# Design review: a nanobody against RNA polymerase subunit omega

The target is the bacterial DNA-directed RNA polymerase subunit omega.

Target sequence: MRLEQLTAKALETANIDRYQLAIAVAKRSEELLNGATTKLNVDVKKAKTADIALMEIAEGHITVKGFVNRD

Starting nanobody, numbered sequentially along the chain: EVQLVESGGGVVQPGRSLRLSCAASGFPISHSLMHWVRQAPGKGLEWIGNIVTPALLEYNPSLKSLVTISRDDSTNTLYLQMNSLRAEDTAIYYCARHSFSDPPRFYWGKGTLVTVSS

The two are predicted to dock like this:
């Protein structure tokens, strides 16, 4: 899945705008870089953590905190 | 230690293009939210845009047609391409890392001066 398609899915899944998504991806990316684990079957050391964060949000594996959501 | 060093500024004629670089160290830009910001003489800071992935980037609407943000993950370098430069684009240009660690903060470069003058 291309990054553009994955971004669209993440926006839909999390029901947030692009700026909120950028913040959420960056924040989660830092957590992963600092040793957080992921439910995705990916090697955190082989992939960019921002891409992993985007996939987690698109798959619904993490909740976007600090924003109003109707989960 | 996080460091950001901008380069590529200088004097250019109106209508020309210029590409600025931001060499980052101490963190991987491919994993981070990065911004370009500028400050014209005697003015406040003006946000130019940001990037976190190649598909997730945004621009200041007033500058959107004039600028392109990109990065090279292999050299850990952020770029700002500016086209059709005008005198009002004269400013110090800064790159910044928006960190969400505790506490959340911005890391700023020293800036690079762009002067647009005939």
């Amino acid at each position: 899945m291309r990054l553009e398609q994955l971004t669209a899915k993440a926006l839909e899944t999390a029901n947030i705008d692009r700026y909120q998504l950028a913040i959420a991806v960056a924040k989660r990316s830092e957590e992963l870089l600092n040793g957080a684990t992921t439910k995705l079957n990916v090697d955190v050391k082989k992939a960019k953590t921002a891409d992993i964060a985007l996939m987690e949000i698109a798959e619904g594996h993490i909740t976007v905190k600090g924003f109003v959501n109707r989960d | 230690e996080v460091q950001l060093v901008e380069s590529g500024g200088g004097v250019v004629q109106p209508g020309r293009s210029l590409r600025l670089s931001c060499a980052a160290s101490g963190f991987p830009i491919s994993h981070s939210l990065m911004h370009w910001v500028r400050q014209a003489p005697g003015k406040g800071l003006e946000w130019i845009g940001n990037i976190v992935t190649p598909a997730l980037l945004e621009y200041n609407p007033s500058l959107k047609s004039l600028v392109t943000i990109s990065r090279d993950d292999s050299t850990n370098t952020l770029y700002l391409q500016m086209n059709s430069l005008r005198a009002e684009d004269t400013a110090i240009y800064y790159c910044a890392r928006h960190s969400f660690s505790d506490p959340p903060r911005f890391y700023w470069g020293k800036g690079t001066l762009v002067t647009v003058s005939s």

All structures and outcomes here are computed predictions, and none has been confirmed by experiment.

## 1. L57→D

The binder's L57, in CDR2, hydrogen bonds to target R18 through its backbone. The L57→D variant's predicted affinity stays about level with the starting design's. The aspartate keeps that bond and adds a salt bridge to R18, while neighboring packing shifts. The cost of desolvating the charges may cancel their attraction. L57 stays.

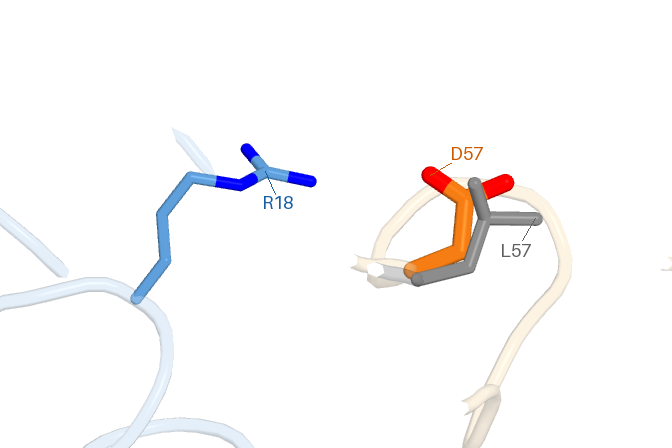
L57→D beside target R18, with the old side chain gray, the new one orange and target residues blue. In every panel, a dashed line is a polar contact in that particular model; the text counts only contacts that most of the models share.

## 2. R97→Y

In CDR3, R97 forms a salt bridge with target E30. For binding to the target, R97→Y is predicted to be unfavorable. The variant has no reliably placed complex, but losing the charge pair is a plausible cause. R97 is kept.

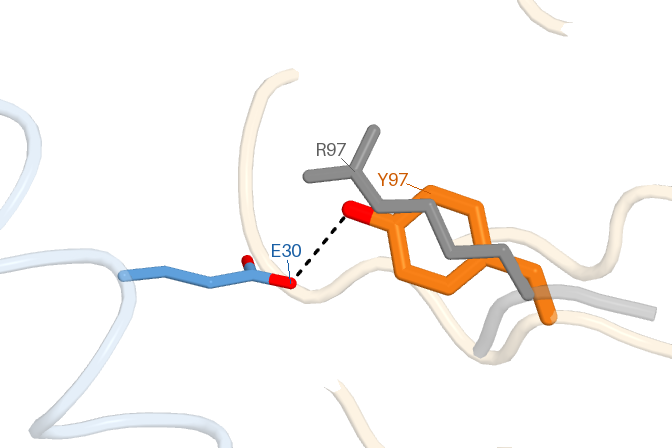
R97→Y with target E30.

## 3. H31→S + A55→Q + E58→D + H98→F

The binder's H31 hydrogen bonds to target S29 and T49, A55 lies against target L3 and E4, and E58 against target R18. H98 only grazes target I23 and E30. Together, these changes greatly weaken predicted binding and are dropped. The new contacts are uncertain. Serine may be too short or glutamine too bulky, but no single change can be blamed.

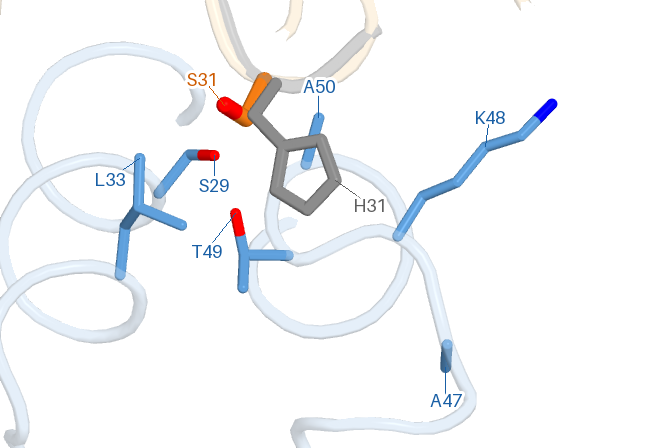
H31→S laid onto the earlier design's pose, near target S29, L33, K48 and T49.

## 4. L33→Y + T53→N + E58→Y + S101→N

The binder's L33 rests on target A26, T53 brushes target A50 and D51, E58 meets target R18, and S101 hydrogen bonds to target E30. After these changes, the binder is expected to hold on far more loosely than the starting design does, so none is kept. No dependable pose emerges. A tyrosine might crowd target A26, though the combination leaves the cause open.

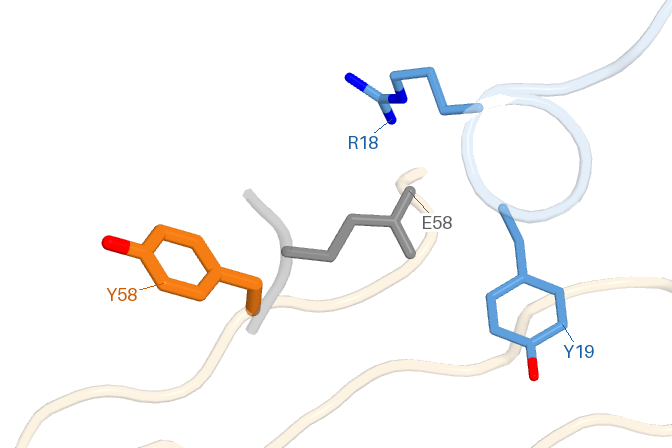
E58→Y with target R18 and Y19.

## 5. S32→Y

S32, in CDR1, makes no consistent contact with the target. When S32→Y is introduced, predicted binding is greatly improved, and this becomes the best design so far.

The tyrosine lies against target E30 and L33, and binder S99 gains a hydrogen bond to E30. The ring probably buries helix surface that serine cannot reach. That appears to outweigh the loss of binder P28's contact with target L33 and of binder L57's backbone bond to target R18.

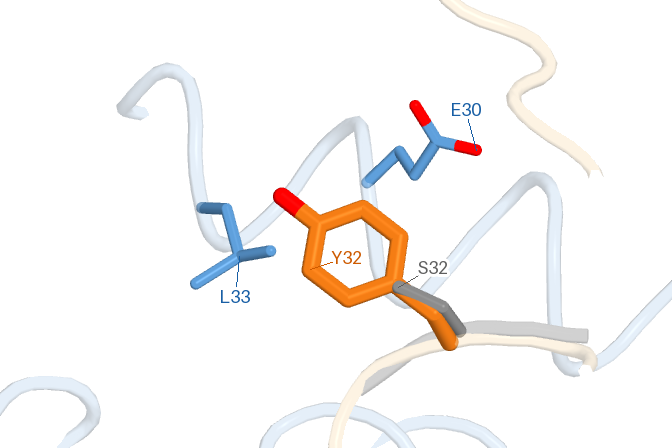
S32→Y with target E30 and L33.

## 6. V52→L

V52, in CDR2, sits on a nonpolar helical patch formed by target A22, V25 and A26. If we introduce V52→L, what we see is much looser predicted binding. Leucine touches the same residues, so the contacts do not explain the drop. Its extra length may fit poorly this close to the helix. V52 stays.

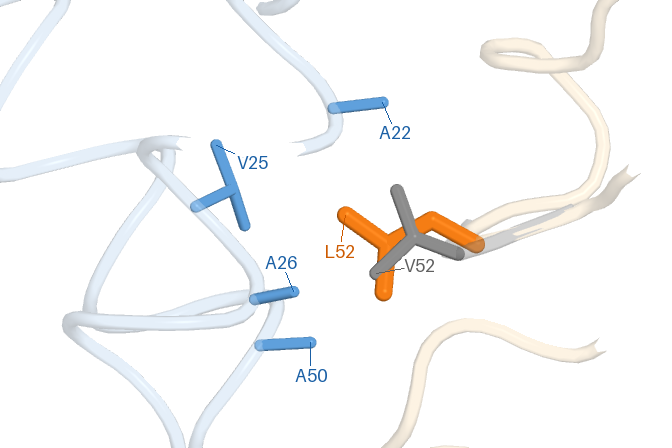
V52→L with target A22, V25, A26 and A50.

## 7. L56→N

The binder's L56 nestles against target R18, L21 and A22. The L56→N variant's predicted affinity sinks far below that of the best design so far. Its pose is unresolved, but a polar amide is probably a poor substitute for leucine on this largely hydrocarbon surface. L56 is retained.

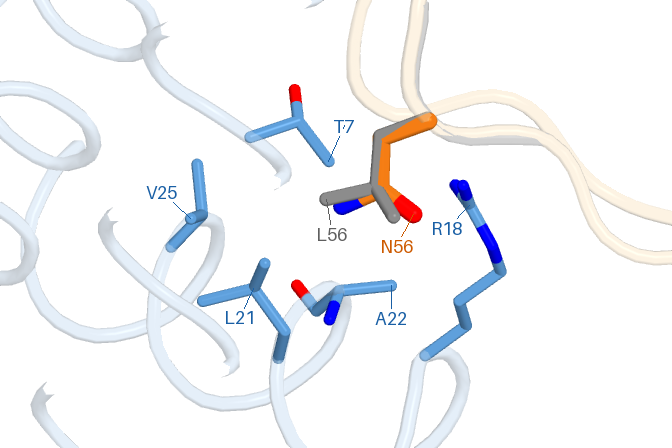
L56→N laid onto the earlier design's pose, among target T7, R18, L21, A22 and V25.

## 8. S30→I + H31→D + V52→I + S99→T

The binder's S30 and H31 both touch target K48, and H31 also bonds to target S29 and T49. V52 covers the target's nonpolar patch, and S99 bonds to target E30. The computed effect of this set on binding is unfavorable, and it is set aside.

I30 still touches target K48. D31 loses that contact but gains a bond to the backbone of target T49. I52 additionally reaches target A50, while T99 gives up the bond to target E30. The lost bond or the added bulk at position 52 could contribute, but neither is isolated.

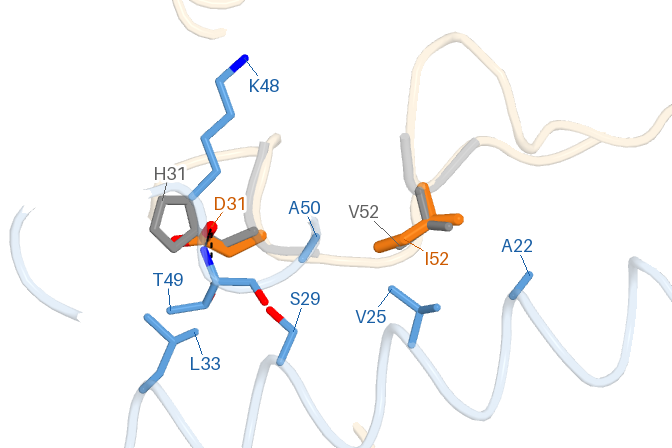
H31→D + V52→I with target A22, V25, S29, K48, T49 and A50.

## 9. H31→N

The binder's H31 now leans on target L33, K48 and T49, hydrogen bonds to T49, and uses its backbone to bond to target S29. H31→N strengthens predicted binding and is carried forward with Y32.

Asparagine keeps those bonds and the contact with target L33, and adds a bond to the backbone of T49. Although it packs less extensively, its compact amide probably offers better hydrogen-bonding geometry here.

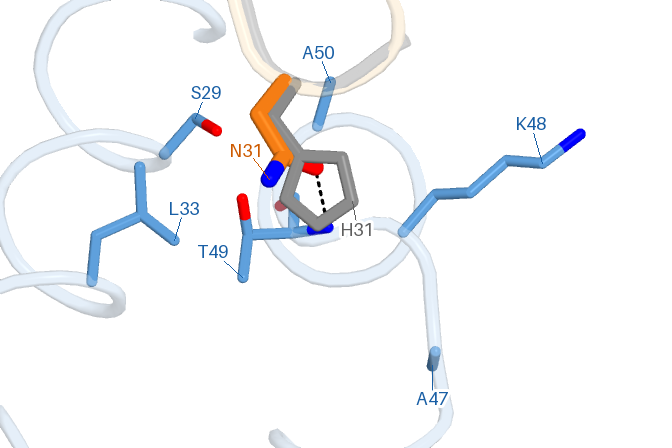
H31→N with target S29, L33, K48 and T49.

## 10. N31→H + Y32→M + L56→V + F100→T

The binder's N31 bonds to target T49, Y32 covers target E30 and L33, and L56 meets target R18, L21 and A22. F100 lies across target I23, A26 and K27. After these changes, the modelled binder holds on far more loosely than the best design so far, and the set is discarded.

No trustworthy pose results. The variant reverses the favorable asparagine change and shrinks several packing side chains, so the losses may add up.

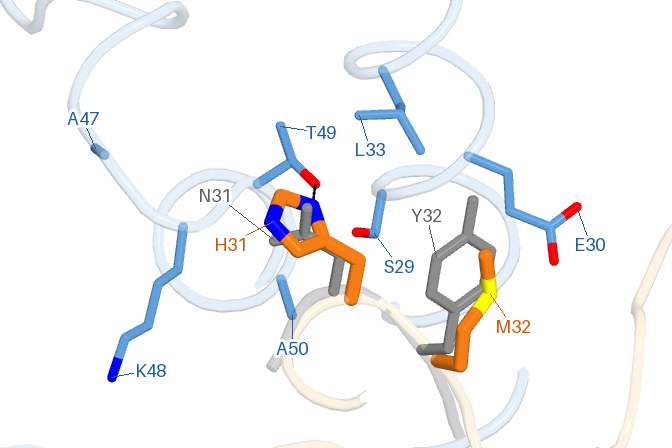
N31→H + Y32→M with target S29, E30, L33, K48 and T49.

## 11. N31→L

The binder's N31 hydrogen bonds to both the side chain and the backbone of target T49. When N31→L is introduced, computed binding is greatly weakened. Leucine keeps the backbone bond to target S29 and touches target L33 and K48, but the T49 bonds vanish. Since the two side chains are similar in size, polarity is probably what matters. N31 stays.

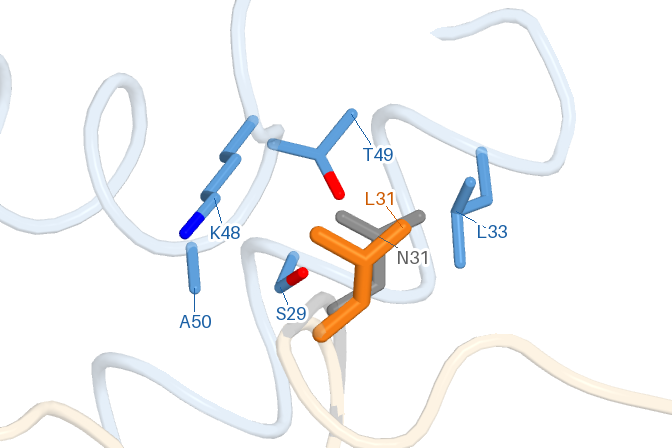
N31→L with target S29, L33, K48, T49 and A50.

## 12. S30→M

The binder's S30 sits against K48, in a target loop. If we introduce S30→M, the prediction is looser binding, so serine remains. Methionine touches the same lysine and finds no new partner. The contacts offer no clear explanation, though restraining a flexible chain may carry a cost.

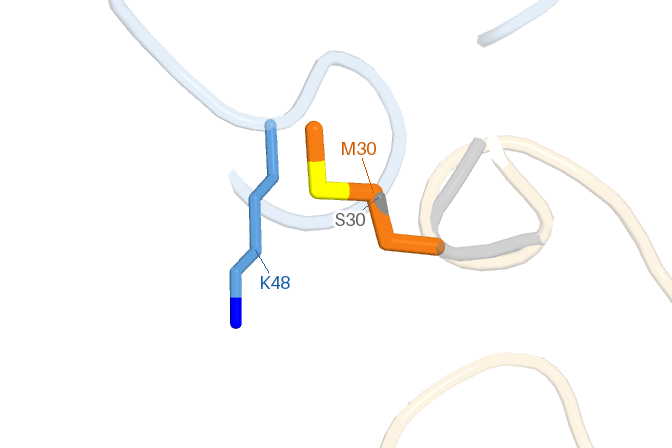
S30→M with target K48.

## 13. F100→Y

F100, in CDR3, spreads over target I23, A26 and K27, and its backbone bonds to target E30. The F100→Y variant's predicted affinity stays about level with that of the best design so far. Tyrosine reproduces these contacts, suggesting that the ring does the work and the hydroxyl is merely tolerated. F100 is kept.

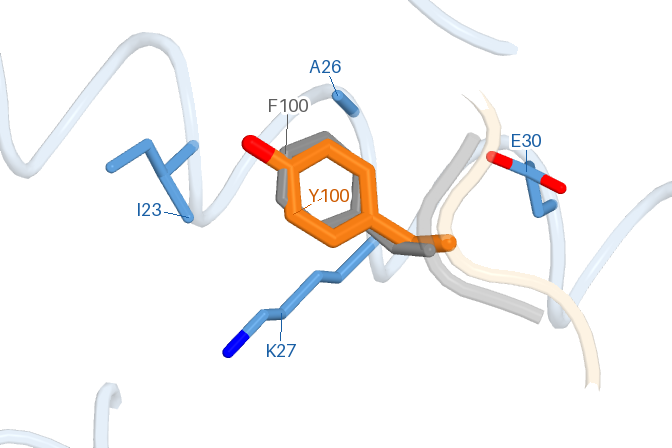
F100→Y with target I23, A26, K27 and E30.

## 14. N31→F + A55→R + S99→A + F100→M

The binder's N31 bonds to target T49, A55 abuts target L3 and E4, S99 now only skims target E30, and F100 covers target I23, A26 and K27. For predicted binding, this combination is strongly unfavorable and is not adopted.

The complex cannot be placed with confidence. Phenylalanine cannot supply asparagine's side-chain hydrogen bonds, and arginine may not fit where alanine does, but each change's share is unknown.

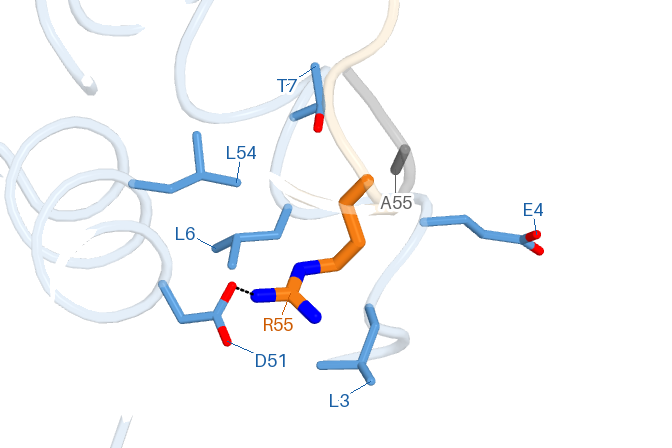
A55→R with target L3, E4, L6, T7, D51 and L54.

## 15. S99→R

The binder's S99 makes only glancing contact with target E30. S99→R greatly weakens modelled binding, so serine stays.

Despite its opposite charge, arginine forms no salt bridge with E30, and binder F100 and S101 lose their hydrogen bonds to that glutamate. The large side chain probably disturbs the CDR3 shape that presents these bonding groups.

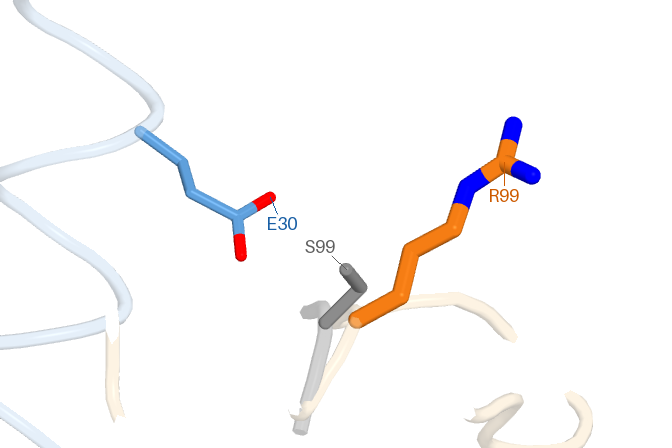
S99→R with target E30.

## 16. F100→D

The ring of binder F100 rests on target I23, A26 and K27. After F100→D, the binder is predicted to hold on far more loosely than the best design so far.

The backbone bond to target E30 survives, but the ring's packing is gone, and binder V52 loses contact with target A26. Aspartate forms no salt bridge with target K27. Given that tyrosine is tolerated, this site seems to need a broad nonpolar face. F100 remains.

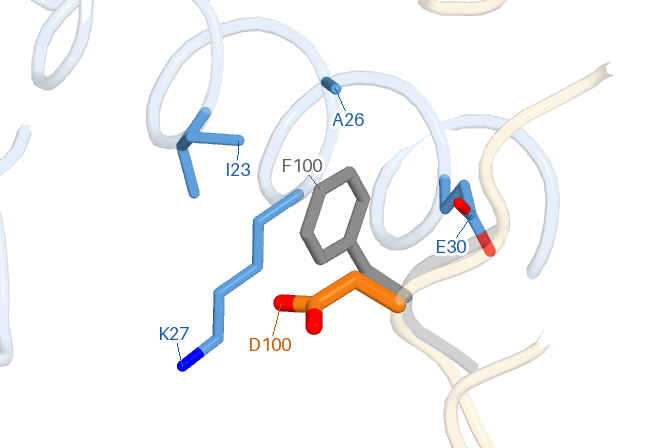
F100→D with target I23, A26, K27 and E30.

## 17. S30→Y + L57→W + E58→V + H98→Q

The binder's S30 touches target K48. L57 now just brushes target R18, E58 lies against that arginine and forms a salt bridge with it, and H98 grazes target E30. When these changes are introduced, predicted binding is improved, and all are carried forward.

Y30 keeps the contact with target K48, and W57 restores the backbone bond to target R18. V58 gives up the salt bridge but packs against target R18 and Y19. Q98 stays peripheral, and F100 gains packing against target E30. Wider nonpolar contact may help, but no change can be credited alone.

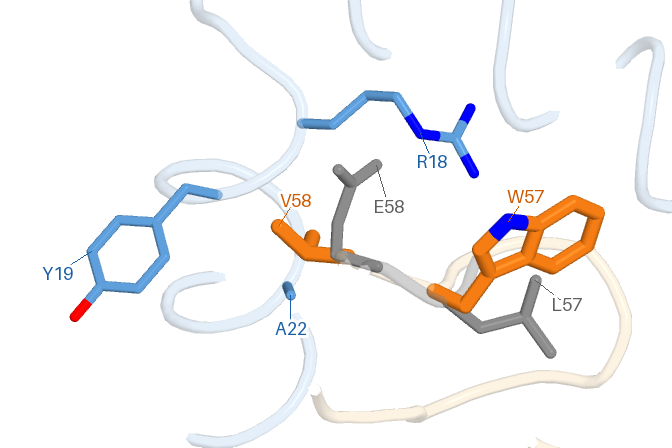
E58→V + L57→W with target R18, Y19 and A22.

## 18. L33→V

The binder's L33, in CDR1, rests on target A26. If we introduce L33→V, what we see is much looser computed binding, so leucine is kept.

Valine still touches A26. Elsewhere, binder L56 reaches target V25, and framework R71 comes close to the like-charged target K48. The shorter side chain may fill the space less well and shift the binder, though the contacts do not clearly account for so large a loss.

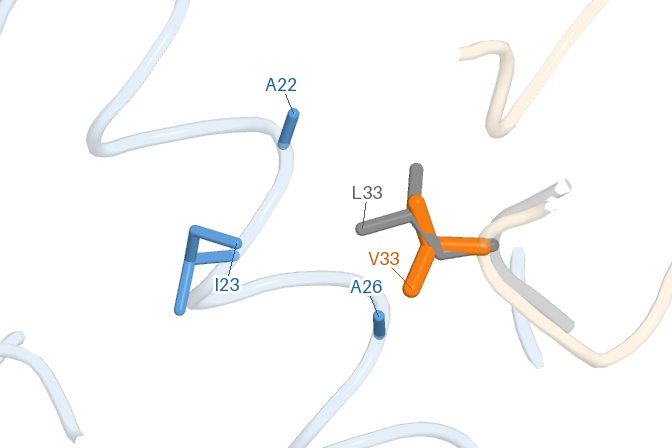
L33→V with target A22, I23 and A26.

## The best design and what the target wants

Variant 17 is the best design overall. It carries S30→Y + H31→N + S32→Y + L57→W + E58→V + H98→Q, has a confidently modelled interface, and is predicted to bind far better than the starting design.

Final sequence: EVQLVESGGGVVQPGRSLRLSCAASGFPIYNYLMHWVRQAPGKGLEWIGNIVTPALWVYNPSLKSLVTISRDDSTNTLYLQMNSLRAEDTAIYYCARQSFSDPPRFYWGKGTLVTVSS

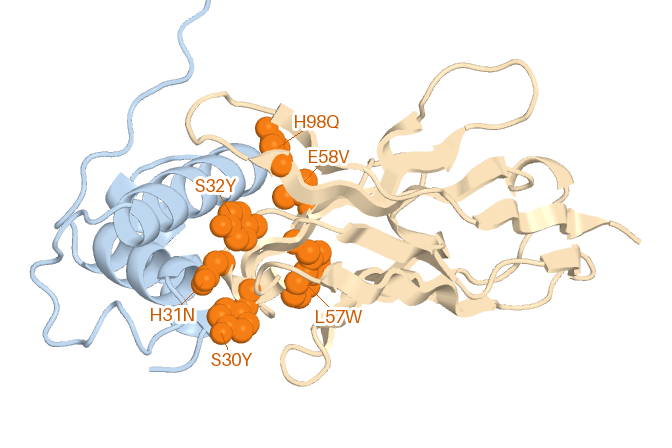
The whole final complex, with the target pale blue, the binder pale orange and side chains that differ from the start as orange spheres.

The predictions favor a binder that covers the target's helical face from R18 to L33 with well-fitted nonpolar side chains and hydrogen bonds to target E30 and T49. The clearest gains lie in CDR1: tyrosine at 32 to cover target E30 and L33, and asparagine at 31 to bond to target T49.

At the center, they favor binder L33, V52 and L56, with phenylalanine or tyrosine at 100. Serines at binder positions 99 and 101 support the hydrogen bonds around target E30. Binder R97 is preferred to tyrosine, although its salt bridge is not among the final contacts. Binder Y30, W57, V58 and Q98 are supported only as a group.

The predictions argue against the polar replacements L56→N and F100→D, a nonpolar residue at 31, methionine at 30 and arginine at 99. Even the conservative V52→L and L33→V are costly. Adding a charge opposite target R18 or E30 brings no predicted gain where it is tried alone, so shape and hydrogen-bond geometry appear to be the better guides.